The target is a DUF2922 domain-containing protein from Eubacteriales, or possibly a single domain of it.

Target sequence: MALSSTKVVRLTFTTAVGKTFAITIDNPKEDLQLTEAMAAMNSIIASDIFLTPSGALTGIRDIKVIDTTTNDLYDPPQA

Starting nanobody: QVQLQESGGGLVQAGGSLRLSCAASGRTSSILIEGWFRQAPGKEREFVAAIDTIIGGTKYVDSVKGRFTISRDNSKNTVYLEMNSLKPEDTAVYYCGALSLYGYSGGGLNDADYWGQGTQVTVSS

Folding the sequences together gives this model.
Amino acid sequence: MALSSTKVVRLTFTTAVGKTFAITIDNPKEDLQLTEAMAAMNSIIASDIFLTPSGALTGIRDIKVIDTTTNDLYDPPQA
Amino acid sequence: QVQLQESGGGLVQAGGSLRLSCAASGRTSSILIEGWFRQAPGKEREFVAAIDTIIGGTKYVDSVKGRFTISRDNSKNTVYLEMNSLKPEDTAVYYCGALSLYGYSGGGLNDADYWGQGTQVTVSS
């Protein structure tokens, strides 16, 4: 029996044509601060390197930390 | 924490080619943009090329467009710079830099959060 958890942060941007684009990052640090995430997102926007199908990234839309806990009660025997 | 290690530098004649590698280790999932920068003696470090780790968008300084190609192998956390048609003015120490989720720069490509130690590229005439 193994208990595991996964954590991701999802950074959602607005785009030039008014749609959204999201970046998901695995294993964020435990105490990720809003100011850190916003600074990273602003650096990404300023870089002007992300050319999405809906245009350049223009703003910050959403920041979420998504935490999932899995309790693995059984694994099959290996062949 | 992210560690970057460049390799592939060396001496080459003008018109020649080199391929630089930048291997990333540590908390590599936090890296969002990686790039190459160079510093010639007596000059400030300048941007050369960058690639994002999500959709593979690229950007180059005008002086290397058509000659240099940046690429990334996500499975190896390694970024490459293929340098063709090298000129003596390309001589510099080349640095790998990375922008991460934990950076405080806010300034885009020119203020990377992590840097490698650099690798020397020398192009003789």
């Amino acid at each position: 029996m193994a208990l595991s958890s996964t954590k991701v942060v999802r950074l959602t941007f607005t785009t030039a044509v008014g749609k959204t684009f999201a970046i998901t990052i695995d294993n964020p640090k435990e105490d990720l601060q809003l100011t850190e995430a916003m600074a990273a997102m602003n650096s990404i926007i300023a870089s002007d390197i992300f050319l999405t199908p809906s245009g350049a990234l223009t703003g910050i839309r959403d920041i979420k930390v998504i935490d999932t806990t899995t309790n693995d009660l059984y694994d099959p025997p290996q062949a | 924490q992210v560690q970057l290690q460049e390799s592939g530098g060396g001496l080459v004649q003008a018109g020649g080619s080199l391929r630089l590698s930048c291997a990333a280790s540590g908390r590599t999932s936090s890296i969002l943009i990686e790039g190459w920068f160079r510093q010639a003696p007596g000059k400030e470090r300048e941007f050369v090329a960058a690639i994002d780790t999500i959709i593979g968008g690229t950007k180059y300084v005008d002086s290397v467009k058509g000659r240099f190609t940046i690429s990334r192998d996500n499975s190896k956390n390694t970024v490459y710079l293929e340098m063709n048609s090298l000129k003596p003015e390309d001589t510099a120490v080349y640095y790998c830099g990375a922008l991460s989720l934990y950076g405080y720069s806010g300034g885009g490509l020119n203020d990377a959060d992590y840097w490698g130690q650099g690798t020397q590229v020398t192009v003789s005439s």

The site on the target spans a strand carrying Phe21, Ile23 and Ile25, a loop around Lys29, a helix including Glu36 and Ser43, and a loop carrying Ile49, Phe50 and Leu51. The nanobody meets it with its binding loops, CDR1, CDR2 and CDR3. Numbering is sequential along each chain and follows no antibody scheme.

The structures and all effects on binding are a model's predictions, plausible but never measured. Each variant is made from the best design so far, called the parent, and compared with it.

What does L101Y do in CDR3?

Predicted affinity is about the same, so the parent stays. Leu101 rests against target Leu11, Ile25 and Leu32. Tyrosine trades Leu11 for Pro28 and hydrogen-bonds to the target's Lys29 backbone. However, binder Tyr102 loses its own bond to that backbone and binder Leu32 leaves target Ile25, so gains and losses may cancel.

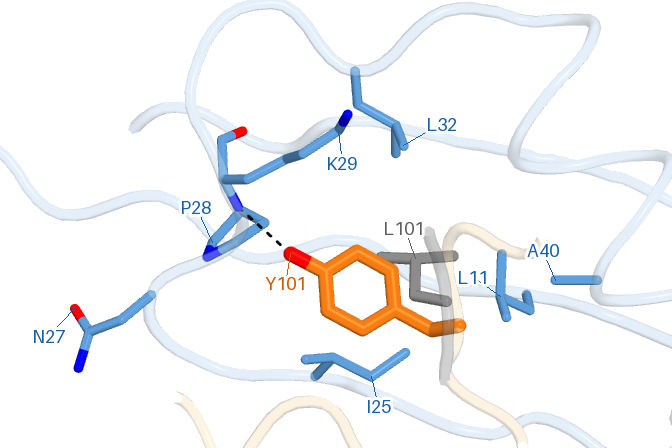
L101Y near target Leu11, Ile25, Pro28 and Lys29, with the old side chain gray, the new one orange and the target's residues blue. Only one of the repeated predictions is pictured each time, with dashes for its possible hydrogen bonds; only those that persist from model to model count as bonds in the text.

How does Y102F fare next door?

The modelled interaction gets weaker. Tyr102 lies against target Lys29 and Leu32 and bonds to the Lys29 backbone. Phenylalanine keeps the ring without the hydroxyl, which suggests that the bond matters here, though the new ring cannot be placed reliably.

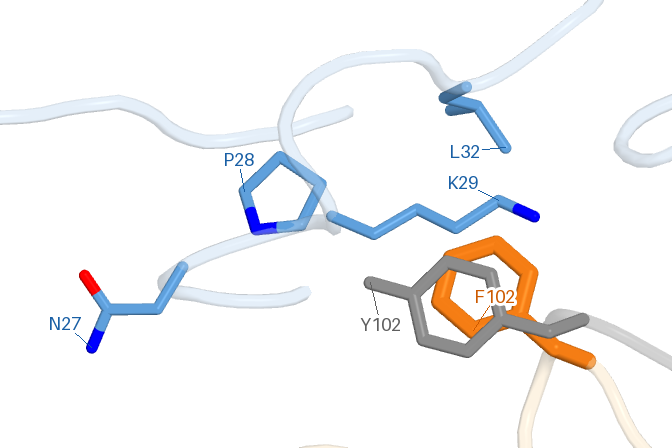
Y102F beside target Pro28, Lys29 and Leu32.

What about S30L/I33Y in CDR1?

Predicted affinity is much lower. Ser30 only grazes target Ile25, while Ile33 nestles against target Ile49 and Phe50. Neither replacement has a dependable position. Tyrosine may be too bulky for that hydrophobic spot, but its effect cannot be separated from that of S30L.

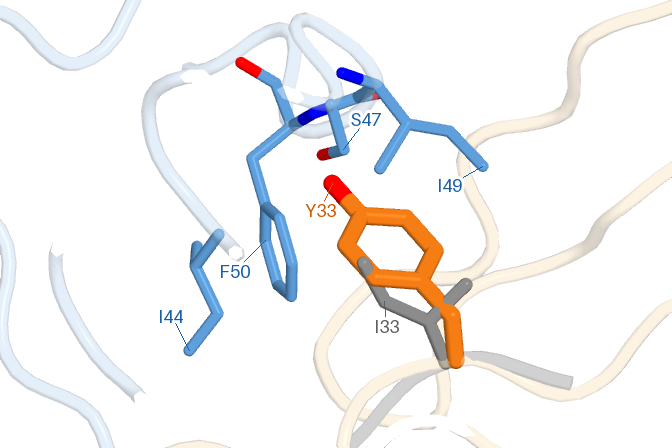
I33Y, overlaid on the parent's pose, near target Ile44, Ile49 and Phe50.

What happens with Y102I?

This variant is expected to be a weaker binder. Isoleucine is hydrophobic, but its side chain cannot reproduce tyrosine's bond to the target's Lys29 backbone. Its placement is uncertain, yet together with Y102F it suggests that hydrophobicity alone is not enough here.

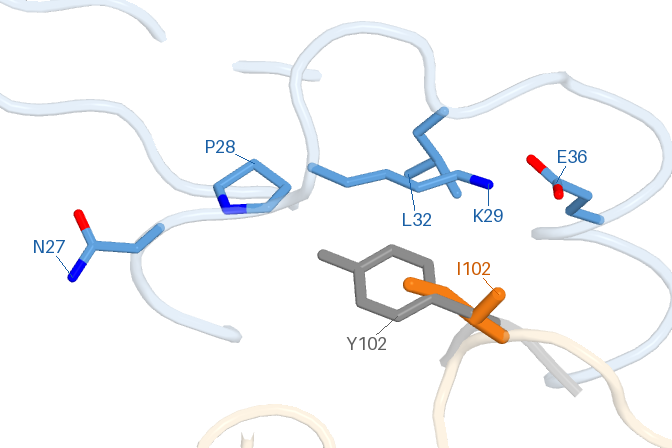
Y102I beside target Lys29, Leu32 and Glu36.

How does I54V/G108L compare?

Predicted affinity hardly moves, and neither change is kept. In CDR2, the smaller valine retains isoleucine's contacts with target Ile23 and Phe50 and adds Phe21. In CDR3, Gly108 skims target Ser43 and Ala46, and leucine finds no lasting partner. Elsewhere, binder Leu99 picks up target Ser43 while binder Leu101 loses target Leu11.

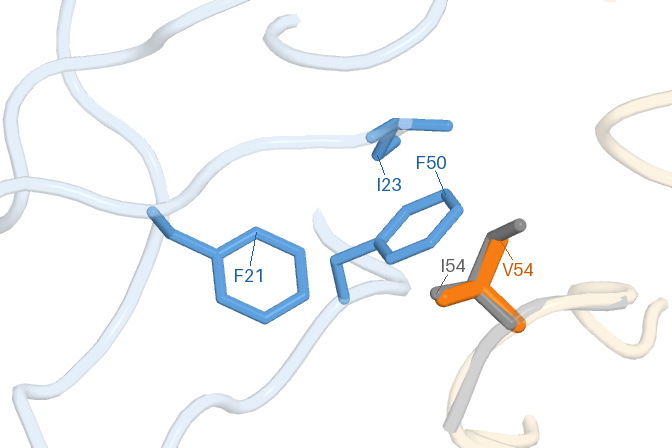
I54V among target Phe21, Ile23 and Phe50.

What comes of I33Y/G57T?

The modelled interaction weakens. Ile33 sits against target Ile49 and Phe50, and Gly57 in CDR2 just reaches Ile49. Where the new side chains go is unclear. Both variants containing I33Y lose ground, which casts suspicion on the tyrosine, although neither tests it alone.

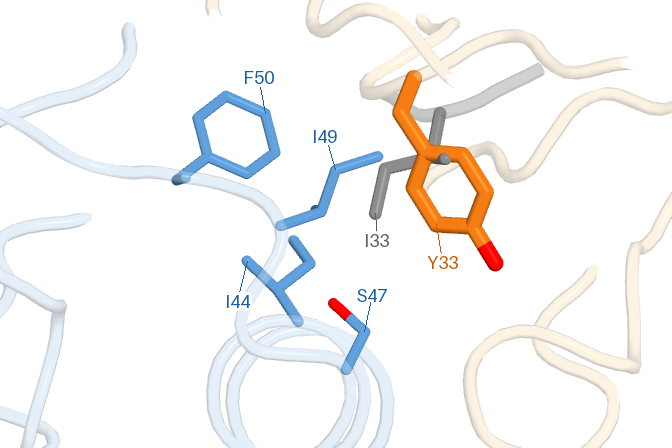
I33Y near target Ile44, Ser47, Ile49 and Phe50.

And G106D/G108A in CDR3?

The modelled interaction is essentially unchanged, and the parent stands. The backbone of Gly106 bonds to target Ser43, which aspartate merely brushes. Ala108 turns glycine's faint touch on the helix into no consistent contact. The backbone of binder Ser105 now bonds to Ser43, perhaps making up the loss.

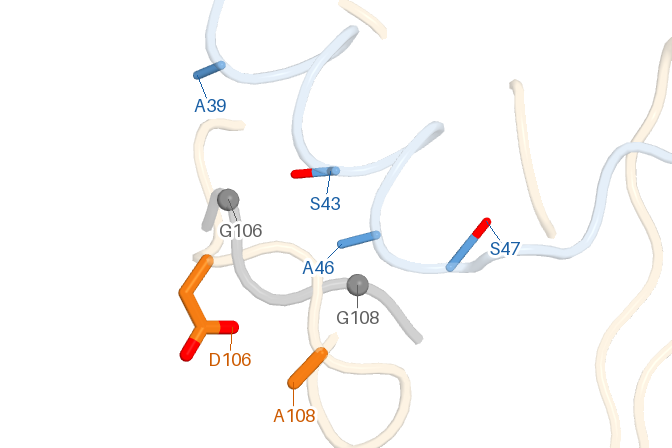
G106D/G108A along target Ala39, Ser43, Ala46 and Ser47.

What does G57N do in CDR2?

Predicted affinity is higher, and this variant becomes the parent. Where glycine scarcely meets target Ile49, asparagine lies against Ile49 and Leu51 and hydrogen-bonds to the Leu51 backbone. A short amide side chain can pair with the backbone even in a hydrophobic loop. That gain apparently outweighs the contact lost between binder Ile55 and target Phe50.

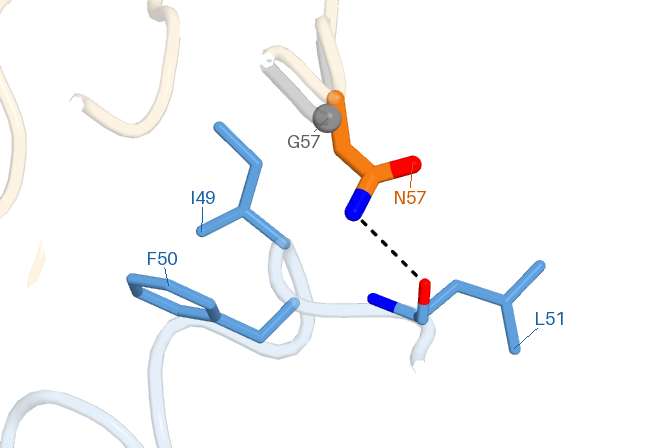
G57N beside target Ile49, Phe50 and Leu51.

How does L101W/Y102V turn out?

It is expected to be a weaker binder. In this parent, Leu101 fits among target Leu11, Ile25, Leu32 and Ala37, while Tyr102 touches target Pro28, Lys29 and Leu32 and bonds to the Lys29 backbone. Neither new residue is placed with confidence. Tryptophan's bulk, the missing hydroxyl or both could be responsible.

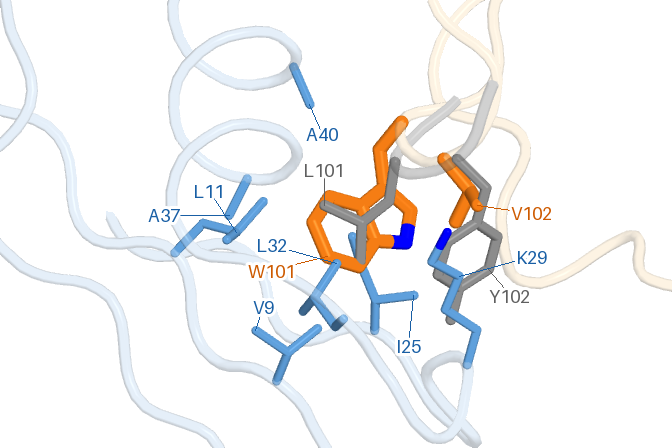
L101W/Y102V near target Leu11, Ile25, Lys29 and Leu32.

What is the effect of S105R in CDR3?

Predicted affinity stays level, so the change is not carried forward. Ser105 has no stable partner in this parent. Arginine bonds to target Ser43 through its backbone, so its long side chain seems to add little in this setting.

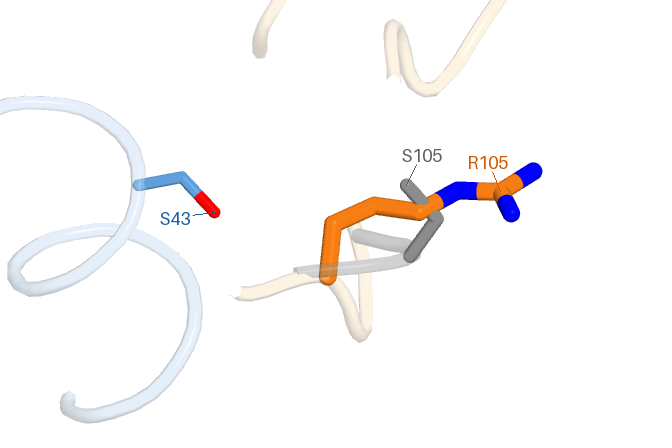
S105R beside target Ser43.

What about A50I/D52F in CDR2?

The modelled interaction gets far weaker. Ala50 is at the edge of contact with target Ile49, and Asp52 rests on target Phe50. Larger hydrophobic residues might seem to suit those partners, but there may be no room for them. With neither reliably positioned, crowding remains a guess.

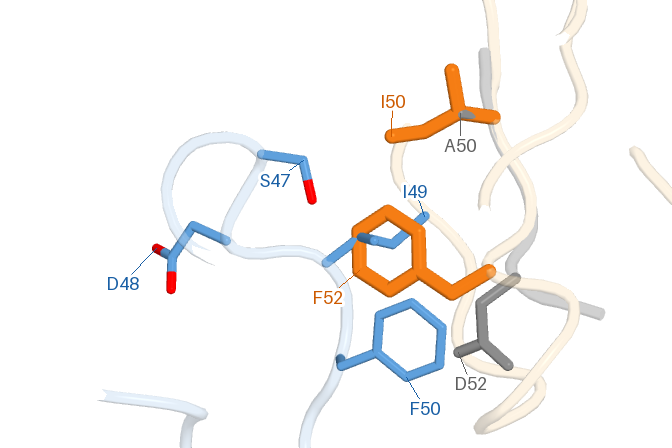
A50I/D52F, overlaid on the parent's pose, near target Asp48, Ile49 and Phe50.

How does K59L compare?

Predicted affinity is lower. Lys59 in CDR2 both leans on target Ile49 and hydrogen-bonds to the target's Ser47 backbone. Leucine preserves the packing but has no amino group to offer, so the lost bond is the likely cause.

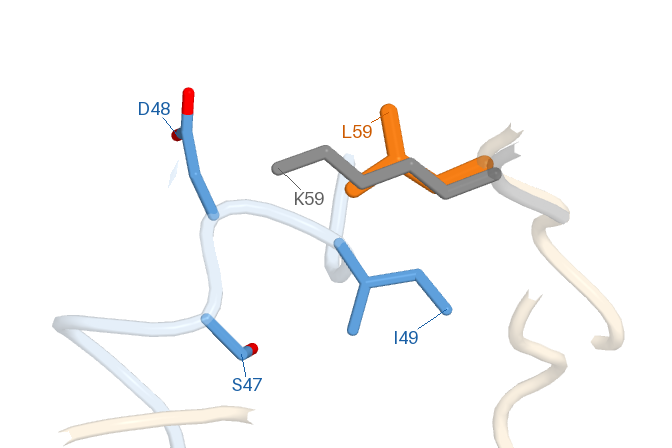
K59L beside target Ser47, Asp48 and Ile49.

What happens with L101Y/G106N?

This variant is expected to be a stronger binder, and both changes enter the parent. Tyr101 gives up leucine's contacts with target Leu11 and Ala37, keeps Ile25 and Leu32, and adds Pro28 and a bond to the Lys29 backbone. Asn106 loses glycine's backbone bond to target Ser43, but binder Gly108 supplies one instead.

Binder Tyr102 shifts toward target Glu36, releasing target Leu32 and its bond to Lys29, and binder Leu32 gains target Ile23. Since L101Y alone makes little difference in the starting design, the benefit may depend on Asn106 or the inherited Asn57.

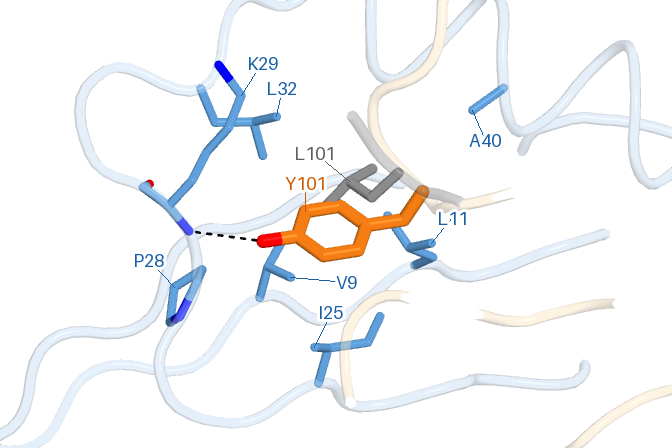
L101Y among target Leu11, Ile25, Pro28, Lys29 and Leu32.

What comes of R27Y/Y101G?

The modelled interaction gets weaker. Arg27 in CDR1 bonds to the target backbone at Asn27 and Pro28 and touches Lys29, whereas tyrosine bonds at Asp26 and Asn27. Gly101 loses the ring's packing and the bond to target Lys29. Binder Tyr102 leaves target Glu36 for Val9, Ile25 and Pro28, perhaps partly filling the gap. Either change could contribute to the decline.

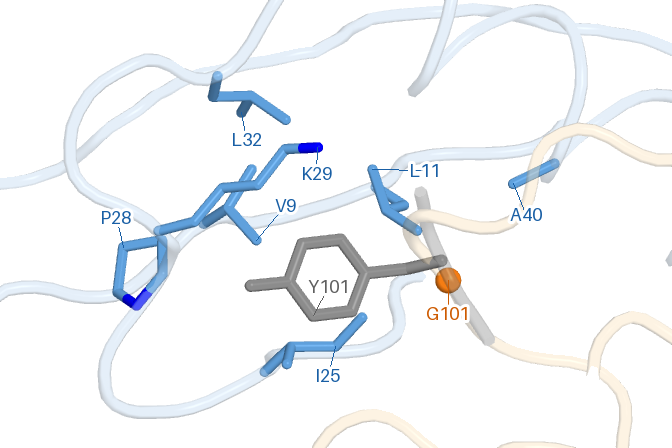
Y101G near target Val9, Ile25, Pro28 and Lys29.

How does N57F fare?

Predicted affinity is far lower. Asn57 contacts target Ile49 and Leu51 and bonds to the Leu51 backbone. Phenylalanine, whose position is unresolved, is larger and cannot make that bond. The spot appears to prefer a compact polar group despite its hydrophobic neighbors.

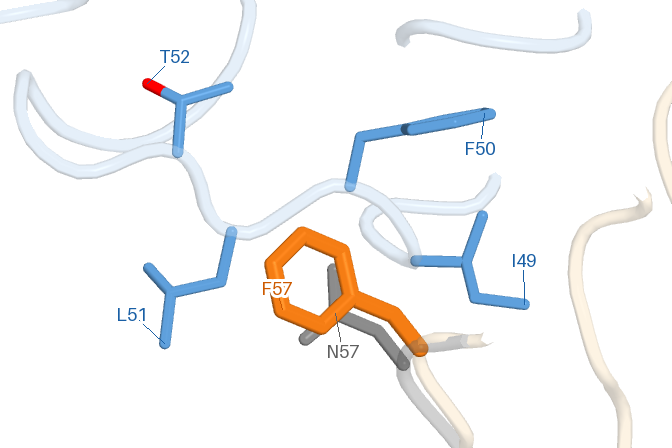
N57F beside target Ile49, Phe50, Leu51 and Thr52.

What does L32R do in CDR1?

The result is expected to be a much weaker binder. The binder's Leu32 sits in a hydrophobic patch formed by target Ile23, Ile25 and Ile44. Arginine has no trustworthy placement, but burying its charge among these side chains would probably be costly.

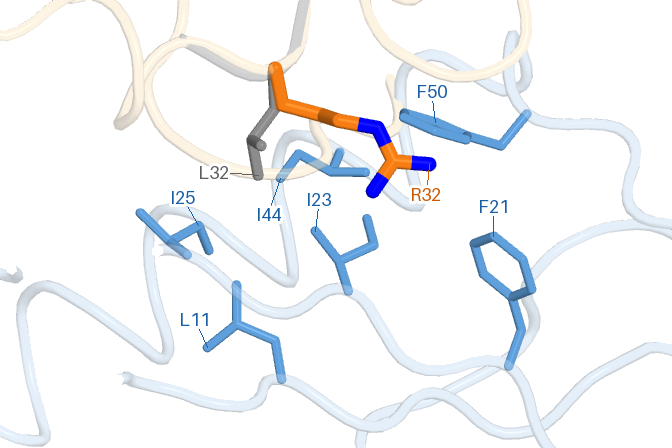
L32R, overlaid on the parent's pose, near target Ile23, Ile25 and Ile44.

What does S105R do in the current parent?

The modelled interaction gets stronger, and the change is kept. Serine only grazes target Ala39 and Ser43, whereas arginine lies along Ala40 and Ser43 and hydrogen-bonds to Ser43. Binder Gly103 and Tyr104 also gain bonds to the target's Glu36 backbone, although binder Arg27 leaves target Lys29 and binder Gly108 loses its Ser43 bond. The same change is neutral before L101Y/G106N, so that pair may position CDR3 where arginine can use the helix.

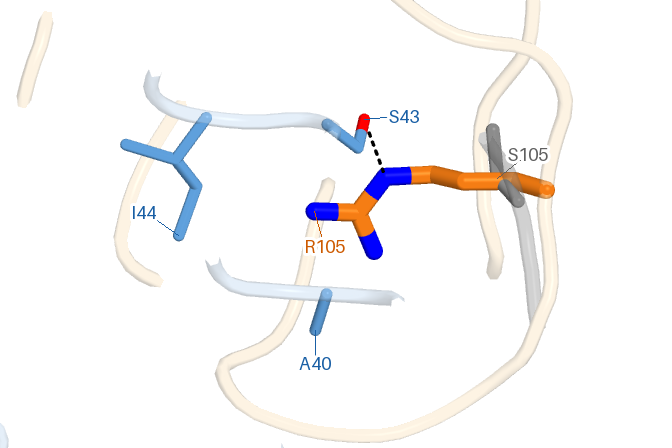
S105R against target Ala40, Ser43 and Ile44.

What about the reversion Y101L?

Predicted affinity is much lower. Leucine regains target Leu11 and Ala37 but loses Pro28 and the Lys29 backbone bond, which passes back to binder Tyr102. Among other shifts, binder Arg27 loses its bond to target Pro28, binder Leu32 leaves target Ile23, and Tyr102 leaves target Glu36. This single change shows that Tyr101 matters in this parent, possibly by organizing its neighbors, even though the two residues are about equal in the starting design.

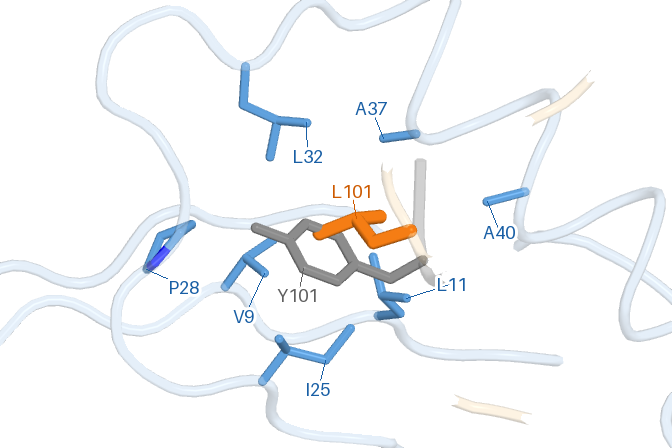
Y101L among target Leu11, Ile25, Pro28, Leu32 and Ala37.

How does G108A compare on its own?

The modelled interaction is about as strong as before, so glycine stays. Gly108 lightly touches target Ser43, Ala46 and Ser47, and alanine settles against the latter two. Binder Arg105 gains a bond to the target's Ala40 backbone, and the backbone of binder Gly107 gains one to Ser43. The contacts do not explain why this brings no benefit.

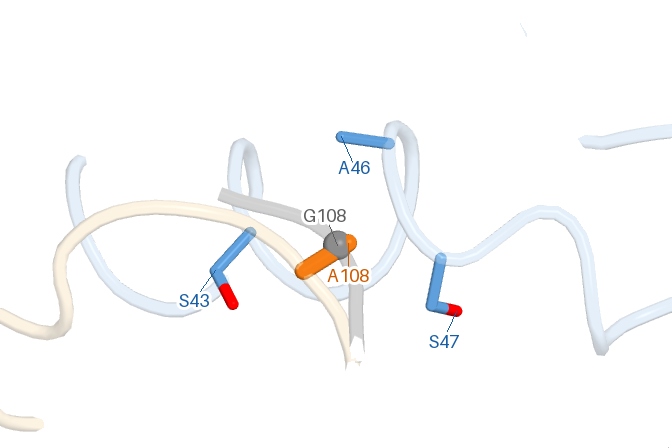
G108A beside target Ser43, Ala46 and Ser47.

Which design comes out best overall?

It is the one carrying G57N/L101Y/S105R/G106N. Its predicted affinity is far higher than that of the starting nanobody, and its interface is modelled with moderate confidence.

Final sequence: QVQLQESGGGLVQAGGSLRLSCAASGRTSSILIEGWFRQAPGKEREFVAAIDTIIGNTKYVDSVKGRFTISRDNSKNTVYLEMNSLKPEDTAVYYCGALSYYGYRNGGLNDADYWGQGTQVTVSS

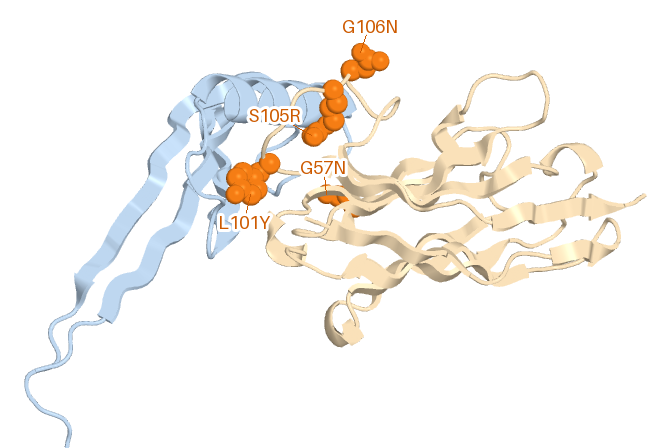
The whole final complex, with the target pale blue, the binder pale orange and the side chains that differ from the start as orange spheres.

What does this target want from a binder?

The predictions favor a center of medium-sized aliphatic side chains. Binder Leu32, Ile33, Ile54 and Ile55 cover target Phe21, Ile23, Ile44, Ile49 and Phe50, and valine appears tolerable at position 54.

Around that center, they favor side chains that hydrogen-bond to the target's backbone, often while packing against it. Binder Asn57 does this at target Leu51, binder Lys59 at target Ser47, and binder Tyr101 at target Lys29. Along the target helix, binder Tyr102, Tyr104 and Arg105 cover the stretch from Thr35 to Ser43. Tyr101 and Arg105 help only in some backgrounds, so a neutral change can be worth retesting once its neighbors have changed.

The predictions disfavor arginine at binder position 32, purely hydrophobic replacements at 57, 59 or 102, and a return to leucine at 101 in the final CDR3. Extra bulk at 33, 50 or 52 also looks risky, though that evidence comes only from paired changes. Position 108 accepts larger residues with no predicted gain, even when they add contacts.